# Nanobody substitutions against a methyl-accepting chemotaxis protein

Target, a methyl-accepting chemotaxis protein or possibly one domain of it: MASISRVKERAEEQSSAMSDDQQSAIRMLANDLHRLNQSVMKAVDAGVSVELVRSARHHSEGNWGDLMIPVIVTQSR

Starting nanobody (VHH): QVQLQESGGGLVQPGGSLRLSCAASGSVKGILELGWYRQTPGNQRELVATIDKDGRLNYADSLKGRFTISRENAENTVYLQMNSLKPEDTAIYYCKYLLRYSEDVNIAYWGQGTQVTVSS

The predicted pose of the binder on its target:
Amino acid sequence: MASISRVKERAEEQSSAMSDDQQSAIRMLANDLHRLNQSVMKAVDAGVSVELVRSARHHSEGNWGDLMIPVIVTQSR
Amino acid sequence: QVQLQESGGGLVQPGGSLRLSCAASGSVKGILELGWYRQTPGNQRELVATIDKDGRLNYADSLKGRFTISRENAENTVYLQMNSLKPEDTAIYYCKYLLRYSEDVNIAYWGQGTQVTVSS
């Protein structure tokens, strides 16, 4: 009876101002950002300098979001 | 790999002119933007001029048309013509080559810098 479904149901009640699809997209974004940050740290640990730069802005139905691209930065020596 | 060689800096009197050059050697492919930046002690590197792959130019407003960026396609070289130089133009000038590294990643190469000194 008590299960992971109960936790999911409570989260949905607390987030009633947003739809299930919106909440899922936000969660996916947070997870992907975490993985990206780990990848950036691994690149730095391997000796690569990286900047994340906005490459474009996506627009849809009055909403928008920034799209990023990594730029490897090399120093002249 | 890309190696940048800057040249053309030096000491010049106010009102004088200099032409900076930045030659790239190695595997120069996928140029997205070429540019010149400058830096004075204690300050951040600031934009001077850029030219993108479509030939679009961008200049810092403070230059008042005194500087011209240009590109020599056959030689992988970018130039900065600096006219009517003022003491405030004294700085280290850096070239930057922005290239496509892969479909979703770019790479920026910076030159070592060349000193320009405008003394009265």

The site on the target comprises strand residues Val53, Ser55 and Ile69 through Gln75, plus loop residues Ser76 and Arg77. The nanobody's CDR3 initially lies along it like an extra β-strand, with binder Asn106 and Ala108 making backbone hydrogen bonds to target Pro70, Ile72 and Thr74. Numbering is sequential along each chain and follows no antibody scheme.

All structures and binding outcomes here are a model's in silico predictions, not measurements. Each candidate is compared with the parent sequence, the leading design at that point. Substitutions are always in the binder.

## Asn106Trp

Asn106 in CDR3 pairs its backbone with target Pro70 and Ile72 and rests against Val71. Tryptophan here is expected to enhance affinity, and the candidate becomes the parent sequence. Trp106 keeps those contacts and also reaches target Val53, Ser55 and Ile69. Its broad indole ring probably covers a largely hydrophobic patch that asparagine is too small and polar to use.

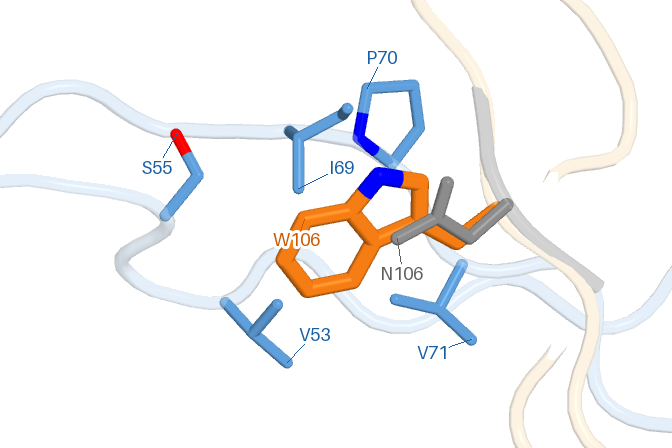
Asn106Trp beside target Val53, Ser55, Ile69, Pro70 and Val71, with the old side chain gray, the new one orange and target residues blue. Throughout, dashed lines are the polar contacts of just the one model drawn; the text counts only contacts that most of the models share.

## Leu98Ala

Leu98, early in CDR3, only grazes target Val71. With alanine, computed binding goes down, so leucine stays. Ala98 has no consistent contact with the target. So marginal a contact hardly explains the loss, and leucine may also support the shape of the loop.

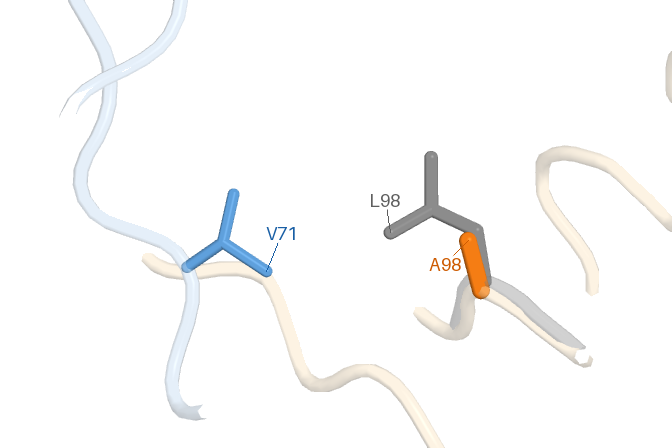
Leu98Ala with target Val71.

## Leu98Gly

Here the same leucine, at the edge of target Val71, becomes glycine. Computed binding falls sharply and the candidate is dropped. The model cannot place this nanobody with confidence. Glycine removes the side chain and loosens the backbone, which fits the idea that bulk at 98 steadies CDR3.

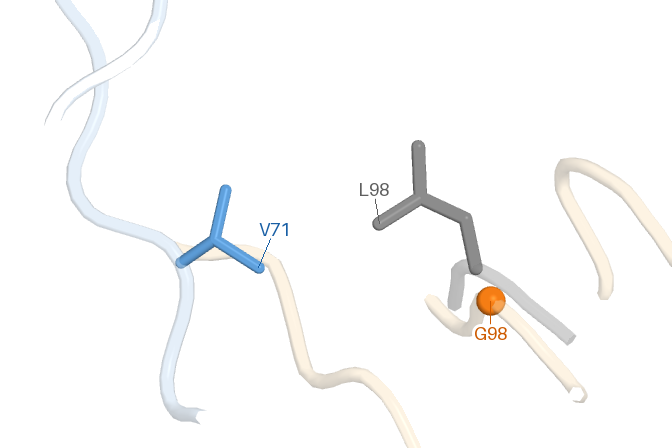
Leu98Gly with target Val71.

## Asp104Tyr

Asp104 in CDR3 brushes target Ile69 and Pro70. Tyrosine leaves predicted affinity about the same, and the parent sequence is retained. The ring makes equally faint contact with the same residues, suggesting that this side chain lies mostly outside the interface.

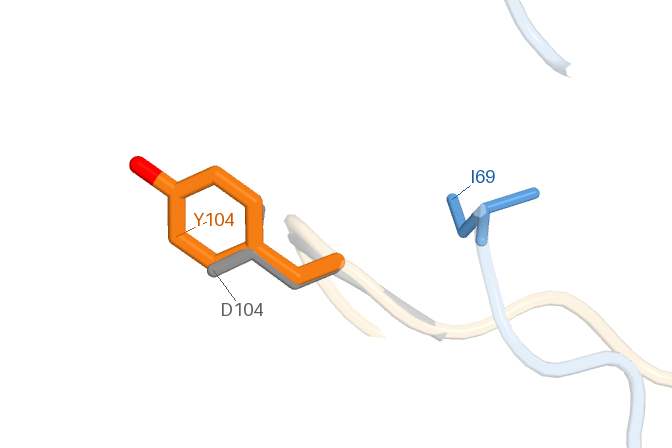
Asp104Tyr with target Ile69.

## Ile107Thr

Ile107 in CDR3 lies against target Ile72 and Thr74. Computed binding holds steady with threonine, which is not adopted. Thr107 touches only Ile72. Binder Trp110 gains a backbone hydrogen bond with Thr74, while Ala108 loses one of its bonds to that residue and Tyr101 loses its packing with Ile72. These changes may roughly cancel.

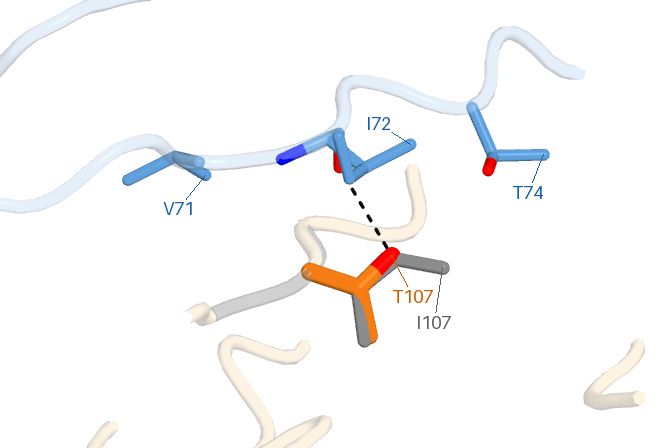
Ile107Thr with target Val71, Ile72 and Thr74.

## Ala108Val

Ala108 in CDR3 hydrogen-bonds through its backbone to target Ile72 and Thr74. Valine is expected to reduce affinity severely, so alanine remains. No reliable complex emerges. A branched side chain may not fit where the two backbones come so close.

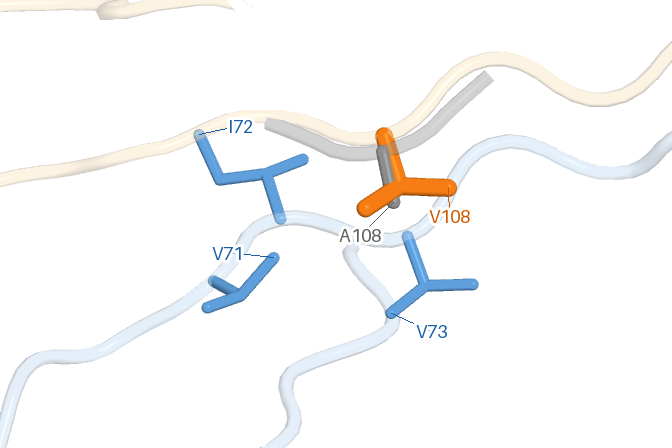
Ala108Val with target Val71, Ile72 and Val73.

## Trp106Ile

Trp106 covers target Val53, Ser55, Ile69 and Val71 while pairing with the backbone of Pro70 and Ile72. Isoleucine brings a large drop in computed binding and is set aside. The docking becomes uncertain, so hydrophobicity alone seems insufficient. Since the smaller asparagine does dock, branching next to the backbone may be the obstacle.

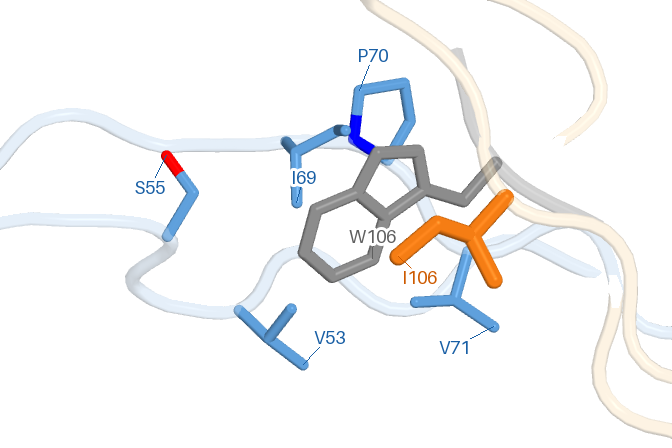
Trp106Ile with target Val53, Ser55, Ile69, Pro70 and Val71.

## Val105Pro

Val105 in CDR3 sits against target Pro70 and Ile72. Predicted affinity is far lower with proline, and valine is kept. The model finds no convincing arrangement of the pair. Proline restricts the backbone and lacks an amide hydrogen, so it could distort the strand just before the pairing at 106.

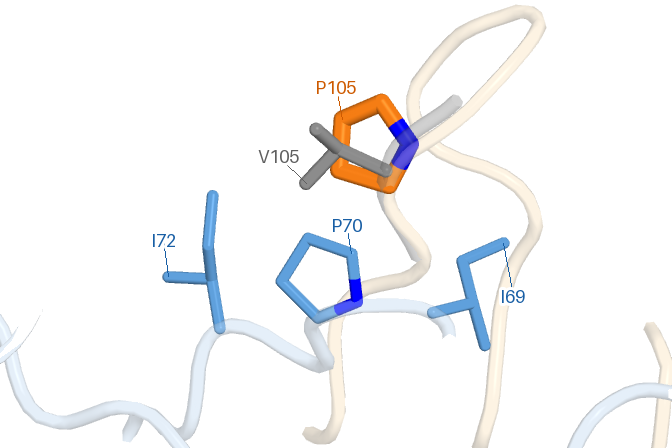
Val105Pro with target Ile69, Pro70 and Ile72.

## Tyr101Leu

Tyr101 in CDR3 leans on target Ile72. Exchanging it for leucine has little effect on computed binding, and the parent sequence stands. Leu101 only skims Ile72, so the ring's contact appears dispensable, perhaps because binder Val105 and Ile107 also cover that residue.

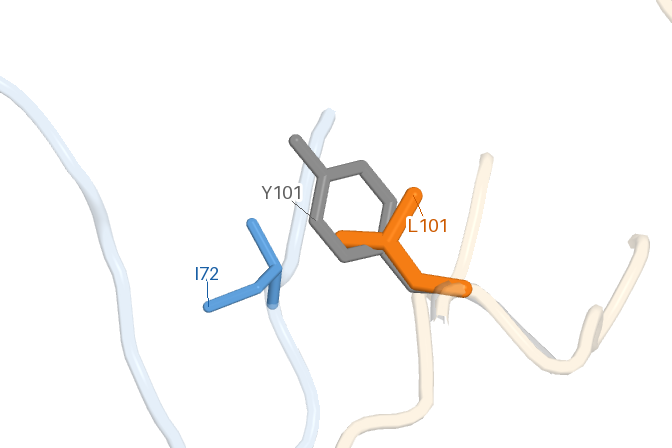
Tyr101Leu with target Ile72.

## Tyr109Gln

Tyr109, at the end of CDR3, has only slight contact with target Thr74 in the parent sequence. Computed binding goes up with glutamine, and this candidate, Asn106Trp/Tyr109Gln, becomes the new parent sequence.

Gln109 sits against Thr74 and hydrogen-bonds to both Thr74 and Ser76. The binder's framework joins in: Gln3 touches Ser76 and bonds to the backbone of Arg77, and Trp110 pairs with the Thr74 backbone. Some packing is lost, that of binder Tyr101 with Ile72, Val105 with Pro70 and Ile107 with Thr74. A flexible amide probably suits this hydroxyl-rich end of the site better than a bulky ring does.

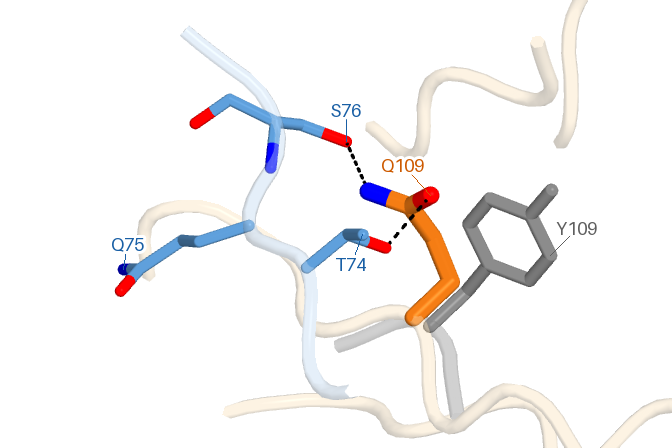
Tyr109Gln with target Thr74, Gln75 and Ser76.

## Ile107Val

Ile107 now rests against target Ile72 alone. Shortening it to valine is expected to leave affinity essentially unchanged, so the parent sequence carries on. Val107 keeps the Ile72 contact, and isoleucine's extra carbon seems to add little.

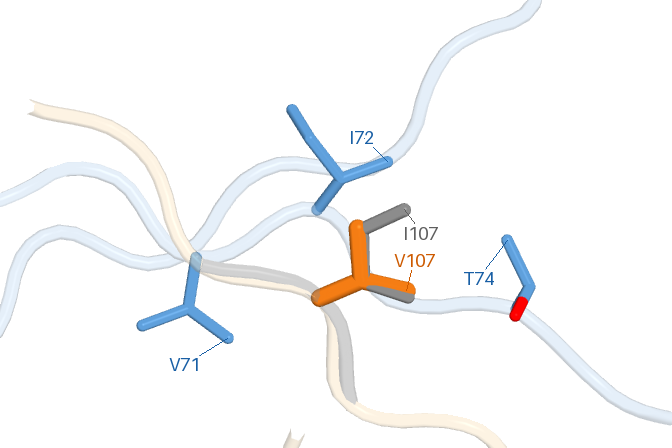
Ile107Val with target Val71, Ile72 and Thr74.

## Trp106Val

This candidate puts valine in place of the tryptophan spanning target Val53, Ser55, Ile69 and Val71. Computed binding drops steeply, and Trp106 stays. As with isoleucine, no dependable binding mode is found. Both β-branched residues normally favor strands, so the likelier problem is a poor local fit combined with loss of the ring's coverage.

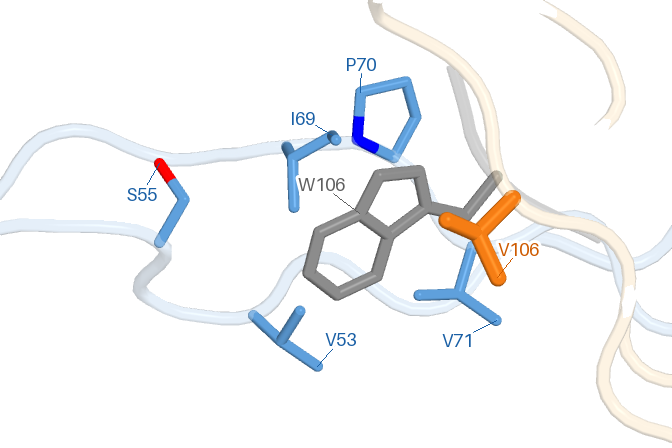
Trp106Val with target Val53, Ser55, Ile69, Pro70 and Val71.

## Ala108Gly

Ala108, whose backbone pairs with target Ile72 and Thr74, becomes glycine. The substitution is expected to reduce affinity greatly and is not kept. The position of the nanobody is left unresolved. Glycine could in principle make the same hydrogen bonds, but its flexibility may destabilize the strand. Taken with the valine result, this suggests that a methyl group gives enough support without crowding.

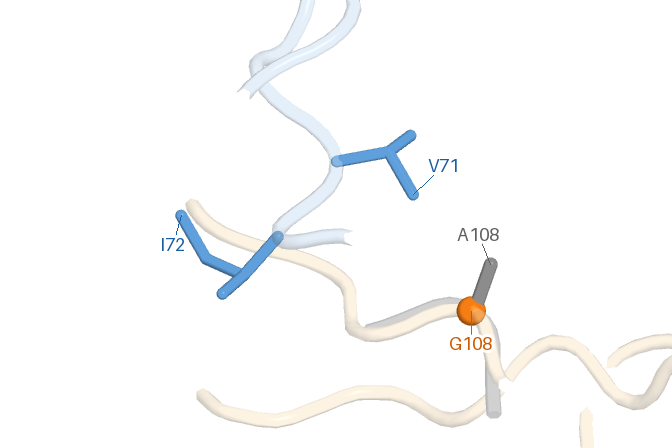
Ala108Gly with target Val71 and Ile72.

## Asp104Ser

Serine replaces Asp104, which lies at the fringe of target Ile69 and Pro70. Computed binding scarcely moves, and aspartate is retained. Ser104 touches the same residues just as lightly. With acidic, aromatic and small polar side chains all faring alike, the position appears permissive.

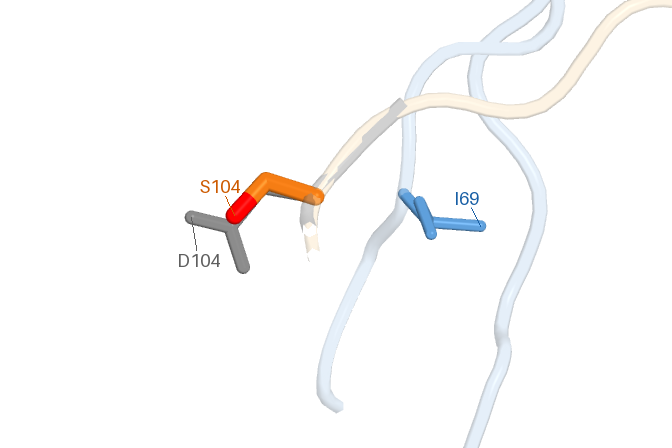
Asp104Ser with target Ile69.

## Ile107His

Ile107, in contact with target Ile72, becomes histidine. This is expected to enhance affinity, and the candidate takes over as the parent sequence.

His107 keeps the Ile72 contact and adds a hydrogen bond to Thr74. Binder Tyr101 and Val105 regain their packing with Ile72 and Pro70, respectively, while Gln3 loses its earlier contacts with Ser76 and Arg77 and Ala108 gives up one bond to Thr74. The imidazole likely helps by serving both a nonpolar and a polar neighbor. Threonine, though also polar, may be too short to do so.

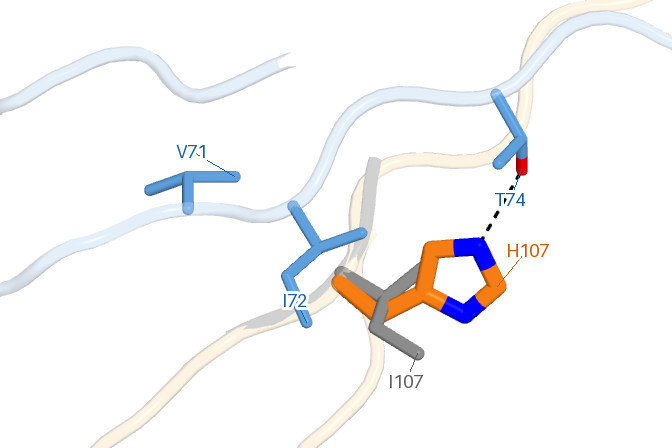
Ile107His with target Val71, Ile72 and Thr74.

## His107Met

His107 touches target Ile72 and hydrogen-bonds to Thr74. With methionine in its place, computed binding goes down, and histidine is kept. Met107 still meets Ile72 but lacks the Thr74 bond, supporting the inference that this bond underlies histidine's advantage.

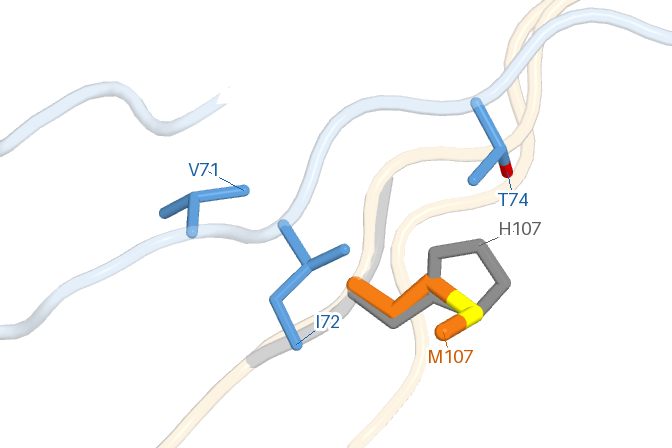
His107Met with target Val71, Ile72 and Thr74.

## Asn106Trp/Ile107His/Tyr109Gln

The best design overall combines these substitutions: QVQLQESGGGLVQPGGSLRLSCAASGSVKGILELGWYRQTPGNQRELVATIDKDGRLNYADSLKGRFTISRENAENTVYLQMNSLKPEDTAIYYCKYLLRYSEDVWHAQWGQGTQVTVSS

Its predicted binding is far better than that of the starting nanobody, and the interface is modelled with confidence. Backbone pairing continues from CDR3 into the framework, where binder Trp110 bonds with target Thr74 and Ser76. Binder Gln3 and Leu4 also hydrogen-bond to Ser76, Gly111 to Gln75, and Gln112 to the backbone of Arg77.

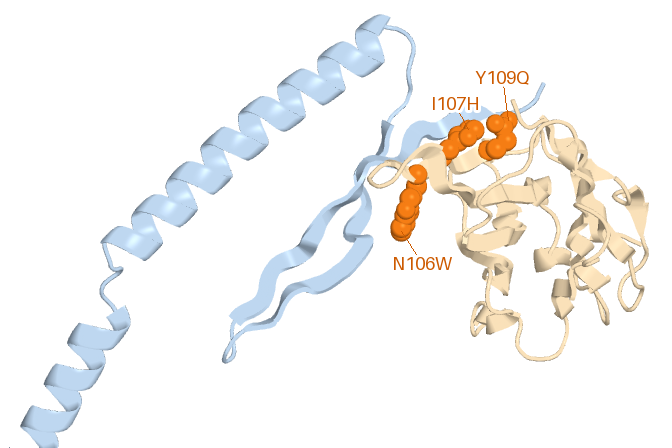
The whole final complex, with the target pale blue, the binder pale orange and side chains that differ from the start as orange spheres.

## What the target wants from a binder

The predictions favor a binder that lays a strand along target Pro70 through Ser76, paired through binder positions 106, 108 and 110, with side chains matched to a surface that runs from hydrophobic to polar. They favor a broad aromatic at 106, tryptophan here, over target Val53, Ser55, Ile69 and Val71. Position 107 does best with histidine, which touches Ile72 while bonding to Thr74, and 109 with glutamine, whose amide reaches Thr74 and Ser76.

Alanine at 108, valine at 105 and leucine at 98 are worth preserving, whereas 101 and 104 tolerate the changes tried. The predictions disfavor β-branched residues at 106, valine or glycine at 108, proline at 105, small residues at 98, and trading His107 for a side chain that offers Thr74 no hydrogen bond.